Researcher: The target is a DUF5655 domain-containing protein from Mycobacteriaceae.

Target sequence: MTVVDDWQRTCSEFRIEEIWTGVFASGFGEVGDGRSFSFHTEQHRLVVDIYRPRLAGPVPHDEDVVARGSRHLFEIDVTDERSLAAAVRDVVSGLTR

Starting nanobody, numbered sequentially along the chain: QVQLQESGGGLVQPGGSLRLSCAASGDISRFYASGWYRQSPGKQRELVATISSDGKTYHVYSVKGRFTISRENAKNAWYLQMNSLKPEDTGVYYCHAEISVSTESWGQGTQVTVSS

A model of the two together, with the target as the first chain:
Amino acid sequence: MTVVDDWQRTCSEFRIEEIWTGVFASGFGEVGDGRSFSFHTEQHRLVVDIYRPRLAGPVPHDEDVVARGSRHLFEIDVTDERSLAAAVRDVVSGLTR
Amino acid sequence: QVQLQESGGGLVQPGGSLRLSCAASGDISRFYASGWYRQSPGKQRELVATISSDGKTYHVYSVKGRFTISRENAKNAWYLQMNSLKPEDTGVYYCHAEISVSTESWGQGTQVTVSS
């Protein structure tokens, strides 16, 4: 393992791994600092959970949540992937600043 | 730190009207959204209506056409006009503020009872 390889493995960008659009939109991804997140729509809000880094298994649990945020859906077209992804990025950014 | 207080609940006959008010202790012009939820006995709290900072509104299907949310930034308040009330509208109504992505506030609730 080279020094460049170590940097590339530990430096990652915000990324949505899976995204499902629709009235019941949901998905998950990576914050970019070792933390993962999931999101879903609920009662006209986009809800995002941020999970601690280095999860014990592949599926996060309630006790792994270190931050939660939400926003209204007024200007978000949850059937449009680009609109939904932008909203998710905004909420994650607001939770991690 | 933002505190919300509901008023205007009460007992009313089917077909009647009520107006709920929510007063906030802070400047509501910067809230992401302001809203109303309700909770009937034995059920979870559910959204009724919400209004964005720029005045866009959303009403759940069961109240659309009968209820109208509005806001008055100068008074740090928002309202729910409830017309054509039905027994199924009975419940405790809570005002709700979406202050930021990580911050929200709830009122203590006001009872609305629609009964003959």

Modeller: All structures and binding outcomes here are computed, not measured.

Researcher: How would Y58S, in the binder's CDR2, change engagement with the target?

Modeller: It weakens predicted engagement. Y58 lies against the target's H44 and F74, whereas serine only grazes H72 and F74. The aromatic ring probably supplies a packing surface that so short a side chain cannot.

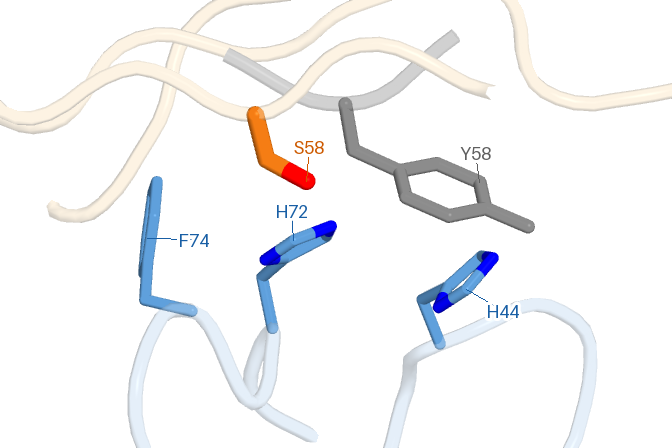
Y58S near the target's H44, H72 and F74, with the old side chain gray, the new one orange and target residues blue. Throughout, dashed lines are the polar contacts of just the one model drawn; the text counts only contacts that most of the models share.

Researcher: How does binding shift, if at all, with T50D in CDR2?

Modeller: Predicted binding shifts far downward. Aspartate keeps threonine's contact with the target's F74 and adds a hydrogen bond to H44. But the binder's H96 loses its bond to the target's R45, and the backbone pairing with the target's S70 slips from binder V101 to S102. A charge beside the F74 ring may unsettle the fit.

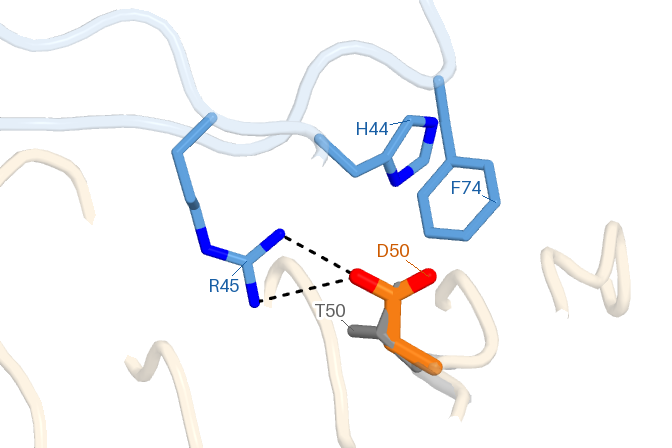
T50D with the target's H44, R45 and F74.

Researcher: Is the H96P variant, altered in CDR3, a weaker or stronger partner?

Modeller: Far weaker, by prediction. H96 hydrogen-bonds to the target's R45, and with proline no reliable binding arrangement emerges. Proline cannot make that side-chain bond and may also distort the base of CDR3.

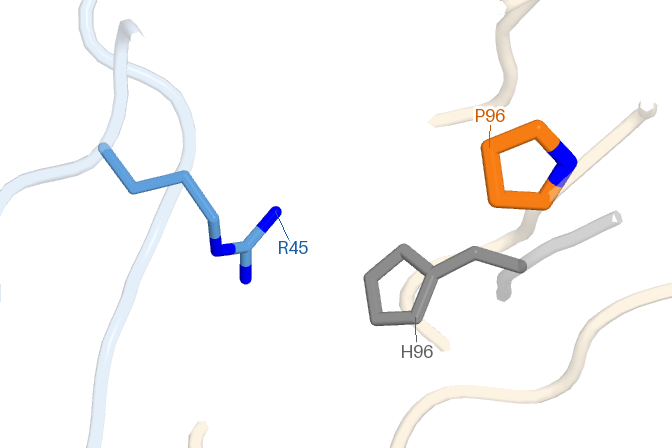
H96P with the target's R45.

Researcher: Would S102L, also in CDR3, help or hurt?

Modeller: It is predicted to hurt badly. Serine only brushes the target's R68 and L95, yet the leucine variant cannot be placed on the target with confidence. Those faint contacts do not explain so large a loss.

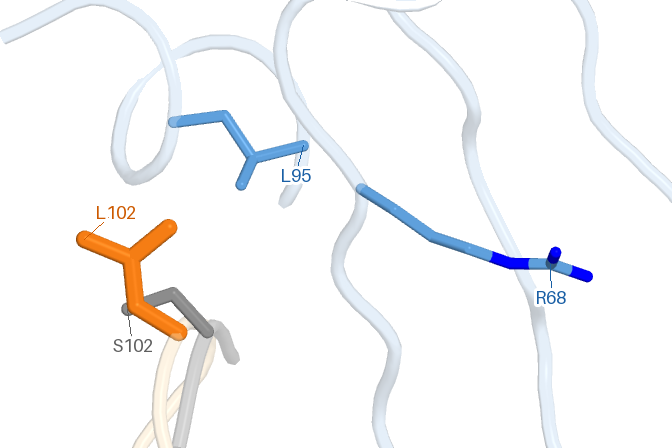
S102L with the target's R68 and L95.

Researcher: What does Y58K do to engagement?

Modeller: It weakens it in the prediction, compared with the running best, still the starting design. Lysine reaches the target's H44 but gives up tyrosine's contact with F74. Together with the serine result, this suggests that covering both target rings takes a broad side chain.

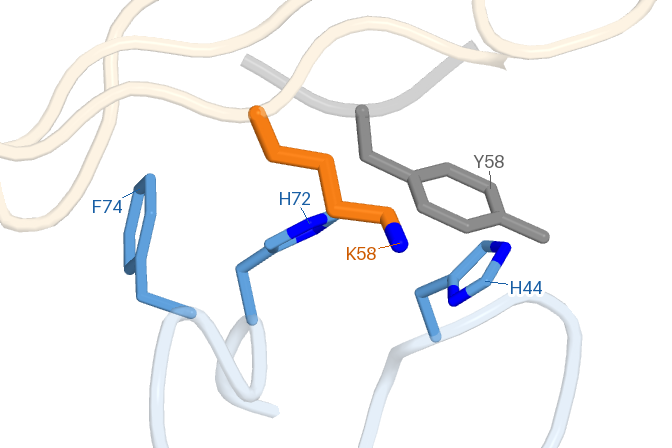
Y58K with the target's H44, H72 and F74.

Researcher: Does binding shift with H96Y?

Modeller: Computed binding shifts downward. Histidine's bond to the target's R45 gives way to a hydrogen bond and packing with H72. Meanwhile the binder's Y32 loses its backbone bond to H72, and its Y58 leaves the target's F74. The larger ring seems to gain contacts at the expense of others.

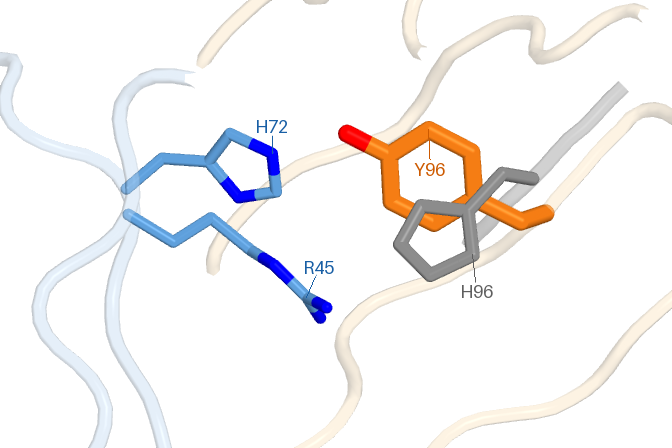
H96Y with the target's R45 and H72.

Researcher: Does S52I, in CDR2, make a weaker or stronger partner?

Modeller: Weaker, the prediction suggests. Serine rests on the target's F74, and isoleucine reaches H72 and E75 as well. However, the binder's A33, L47 and K56 lose their packing on the target's H72, Q43 and F74, respectively. Branched bulk here may nudge the surfaces apart.

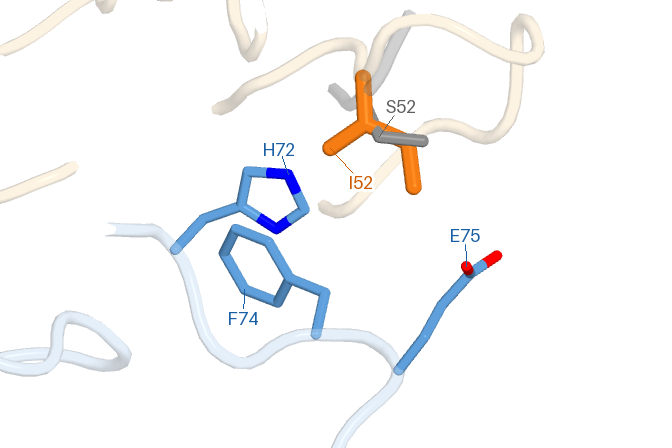
S52I with the target's H72, F74 and E75.

Researcher: Would I51V, next door, help or hurt?

Modeller: Neither, really, as modelled. Isoleucine and valine both just skim the target's F74, so removing one carbon changes little at the interface. The mutation is not kept.

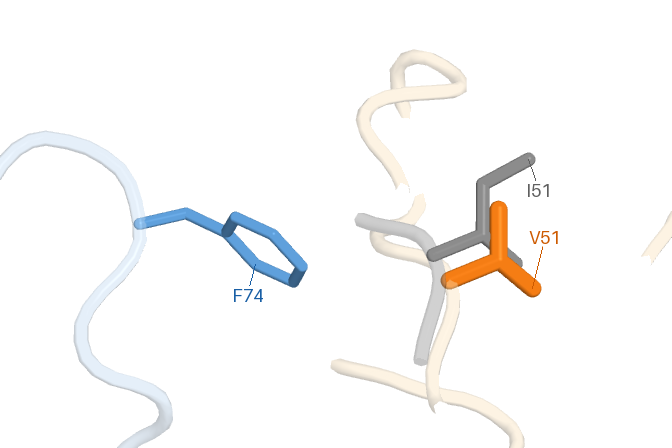
I51V with the target's F74.

Researcher: How would I51S change engagement?

Modeller: Predicted engagement stays about the same. Serine also has only a glancing contact with the target's F74, though the binder's E98 moves its packing from the target's R71 and H72 to R45. Position 51 seems to contribute little directly, and isoleucine stays.

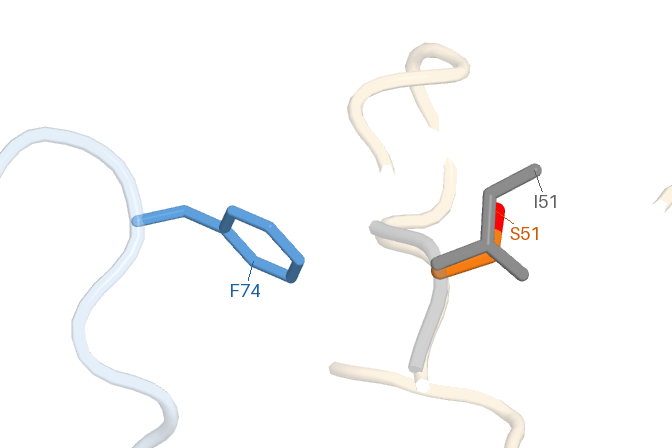
I51S with the target's F74.

Researcher: Which way, if either, does binding move with S100Q in CDR3?

Modeller: Downward, in the prediction. Serine lightly touches the target's S70, while glutamine finds no lasting contact. As with T50D, the backbone pairing with S70 passes from binder V101 to S102, and binder H96 loses its bond to the target's R45. That altered alignment of CDR3 may be the cost.

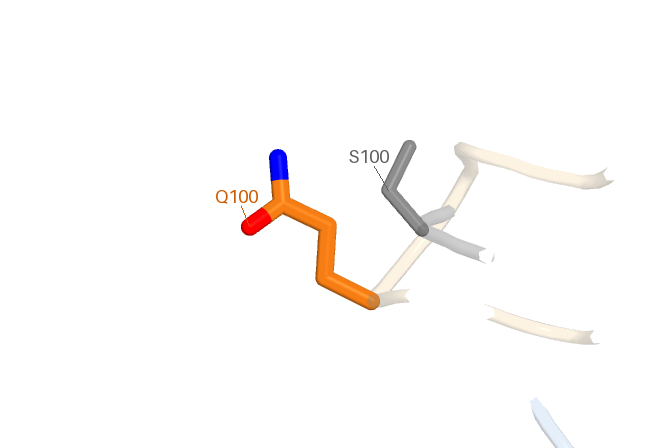
S100Q, with no target residue close enough to be drawn.

Researcher: Is T50W a weaker or stronger partner?

Modeller: It is predicted to be much weaker. Threonine contacts the target's F74, while tryptophan spreads over H44, R45, H72 and F74. Despite that coverage, the binder's H96 again loses its bond to the target's R45. The large ring probably crowds a spot better suited to a small, neutral residue.

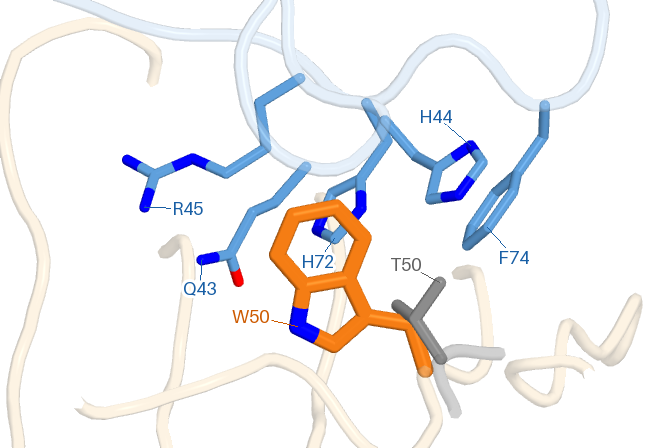
T50W with the target's Q43, H44, R45, H72 and F74.

Researcher: Would T57V, in CDR2, help or hurt?

Modeller: Neither, according to the prediction. Valine has much the same shape as threonine, and both sit at the fringe of the target's F74. The hydroxyl appears unimportant to the interface, and the running best is unchanged.

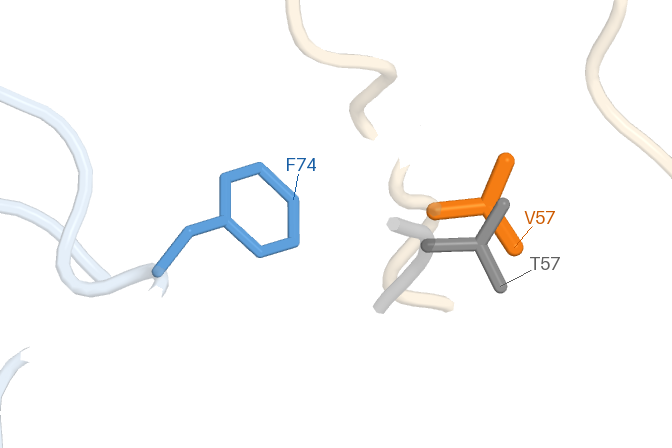
T57V with the target's F74.

Researcher: How does S52R affect engagement?

Modeller: It leaves computed engagement roughly unchanged, so serine stays. Arginine rests on the target's F74 as serine does. The binder's D54 no longer sits near the like-charged target E75, but binder A33 loses contact with the target's H72. Arginine's flexible chain may find room where branched isoleucine struggles.

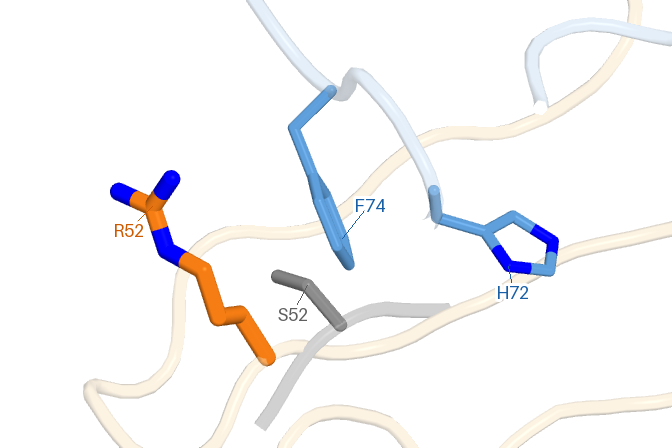
S52R with the target's H72 and F74.

Researcher: How does binding shift, if at all, with E98V in CDR3?

Modeller: Predicted binding drops steeply. Glutamate lies against the target's R71 and H72 and hydrogen-bonds to their backbone. With valine, no dependable complex emerges. A short, nonpolar side chain presumably cannot satisfy this polar stretch of strand.

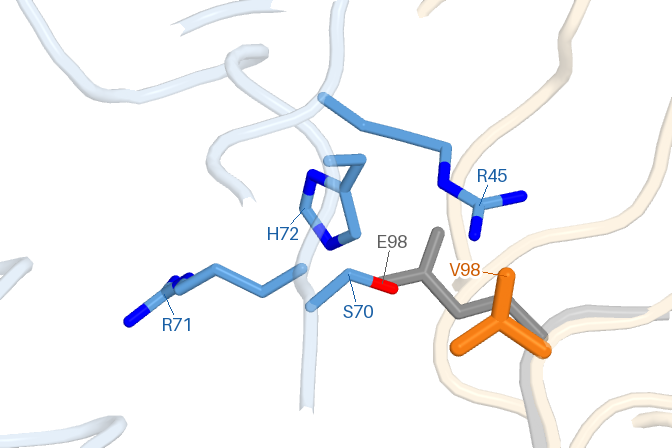
E98V laid onto the earlier design's pose, with the target's R45, S70, R71 and H72.

Researcher: Is Y32H, in CDR1, a weaker or stronger partner?

Modeller: Stronger, by prediction, and it becomes the running best. Y32 makes a backbone hydrogen bond to the target's H72. Histidine keeps that bond, and also lies against the target's R71 and hydrogen-bonds to it. The smaller ring, whose nitrogen can accept a hydrogen bond, probably suits the arginine better.

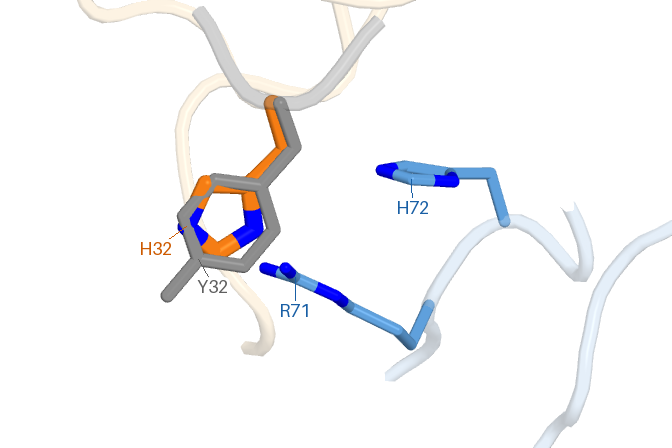
Y32H with the target's R71 and H72.

Researcher: With Y32H in place, would E98D help or hurt?

Modeller: It is expected to hurt. Glutamate contacts the target's R71 and H72 and bonds to the H72 backbone. The shorter aspartate instead forms a salt bridge with the target's R45, and the binder's H32 loses its packing on R71. The new charge pair apparently does not compensate for leaving the strand.

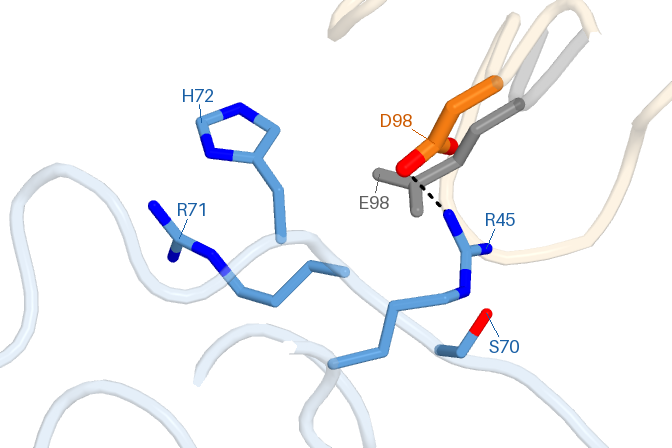
E98D with the target's R45, S70, R71 and H72.

Researcher: How would E98Q change engagement on that same background?

Modeller: It strengthens predicted engagement, and Y32H+E98Q becomes the running best. Glutamine trades glutamate's contacts with the target's R71 and H72 for hydrogen bonds to the target's R45 and to both the side chain and backbone of S70. Binder L47 and T50 gain packing on the target's H44 and H72, respectively, although binder H32 loses its backbone bond to H72. Glutamine keeps the reach that valine and aspartate lack, and its amide can both donate and accept hydrogen bonds, which plausibly lets it link R45 and S70.

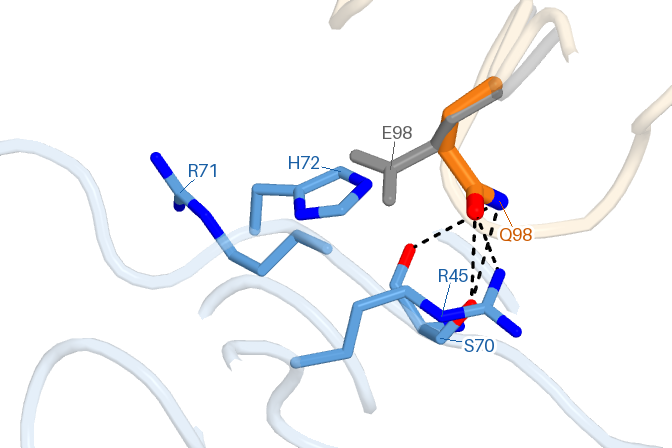
E98Q with the target's R45, S70, R71 and H72.

Researcher: Does adding S52W shift binding?

Modeller: Predicted binding falls far below the running best. Serine fits against the target's F74, but the tryptophan variant has no trustworthy placement. Alongside isoleucine and arginine, this suggests the position tolerates a flexible side chain better than rigid or branched bulk.

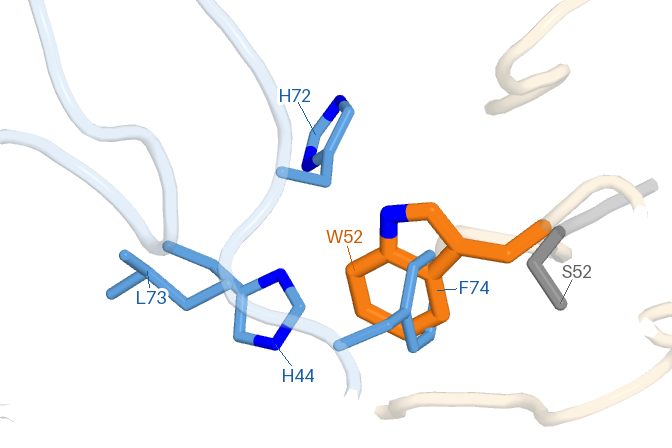
S52W laid onto the earlier design's pose, with the target's H44, H72, L73 and F74.

Researcher: Is I51V a weaker or stronger partner when added to Y32H+E98Q?

Modeller: Apparently neither, in the prediction. As before, either side chain makes only marginal contact with the target's F74, so isoleucine is retained.

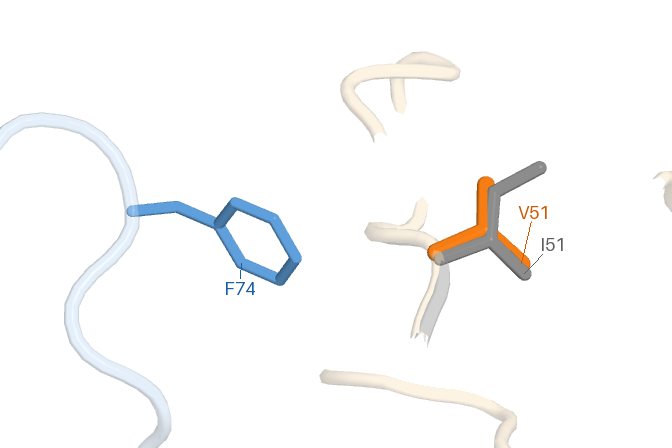
I51V with the target's F74.

Researcher: Which design comes out best overall?

Modeller: Y32H+E98Q. It is predicted to bind far better than the starting design, and its interface is modelled with confidence.

Final sequence: QVQLQESGGGLVQPGGSLRLSCAASGDISRFHASGWYRQSPGKQRELVATISSDGKTYHVYSVKGRFTISRENAKNAWYLQMNSLKPEDTGVYYCHAQISVSTESWGQGTQVTVSS

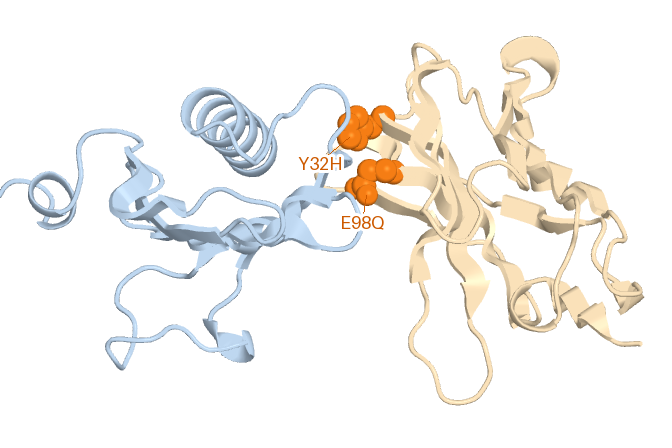
The whole final complex, with the target pale blue, the binder pale orange and the side chains that differ from the start as orange spheres.

Researcher: What does this target want from a binder?

Modeller: The predictions favor a close fit around the target's H44, H72 and F74, supplied by the binder's A33, L47, T50, S52 and Y58. That means a small, neutral residue at 50, serine or a flexible chain at 52, and an aromatic ring at 58. Beside these, binder K56 forms a salt bridge with the target's E75, and the backbones of binder R45 and L47 bond to the target's Q43.

In CDR3, they favor a long, neutral amide at 98, linking the target's R45 and S70. Binder V101 pairs its backbone with S70 and rests against the target's helical V91 and G94, while binder E104 forms a salt bridge with the target's R45. Histidine is preferred among the residues tried at binder positions 32 and 96, though neither is a prominent contact in the final model. Positions 51 and 57 tolerate the substitutions tried.

The predictions argue against aspartate or tryptophan at 50, rigid or branched bulk at 52, proline or tyrosine at 96, shorter side chains at 98, and enlarging the serines at 100 and 102. Extra contacts at one position are a poor guide when they disturb the fit elsewhere.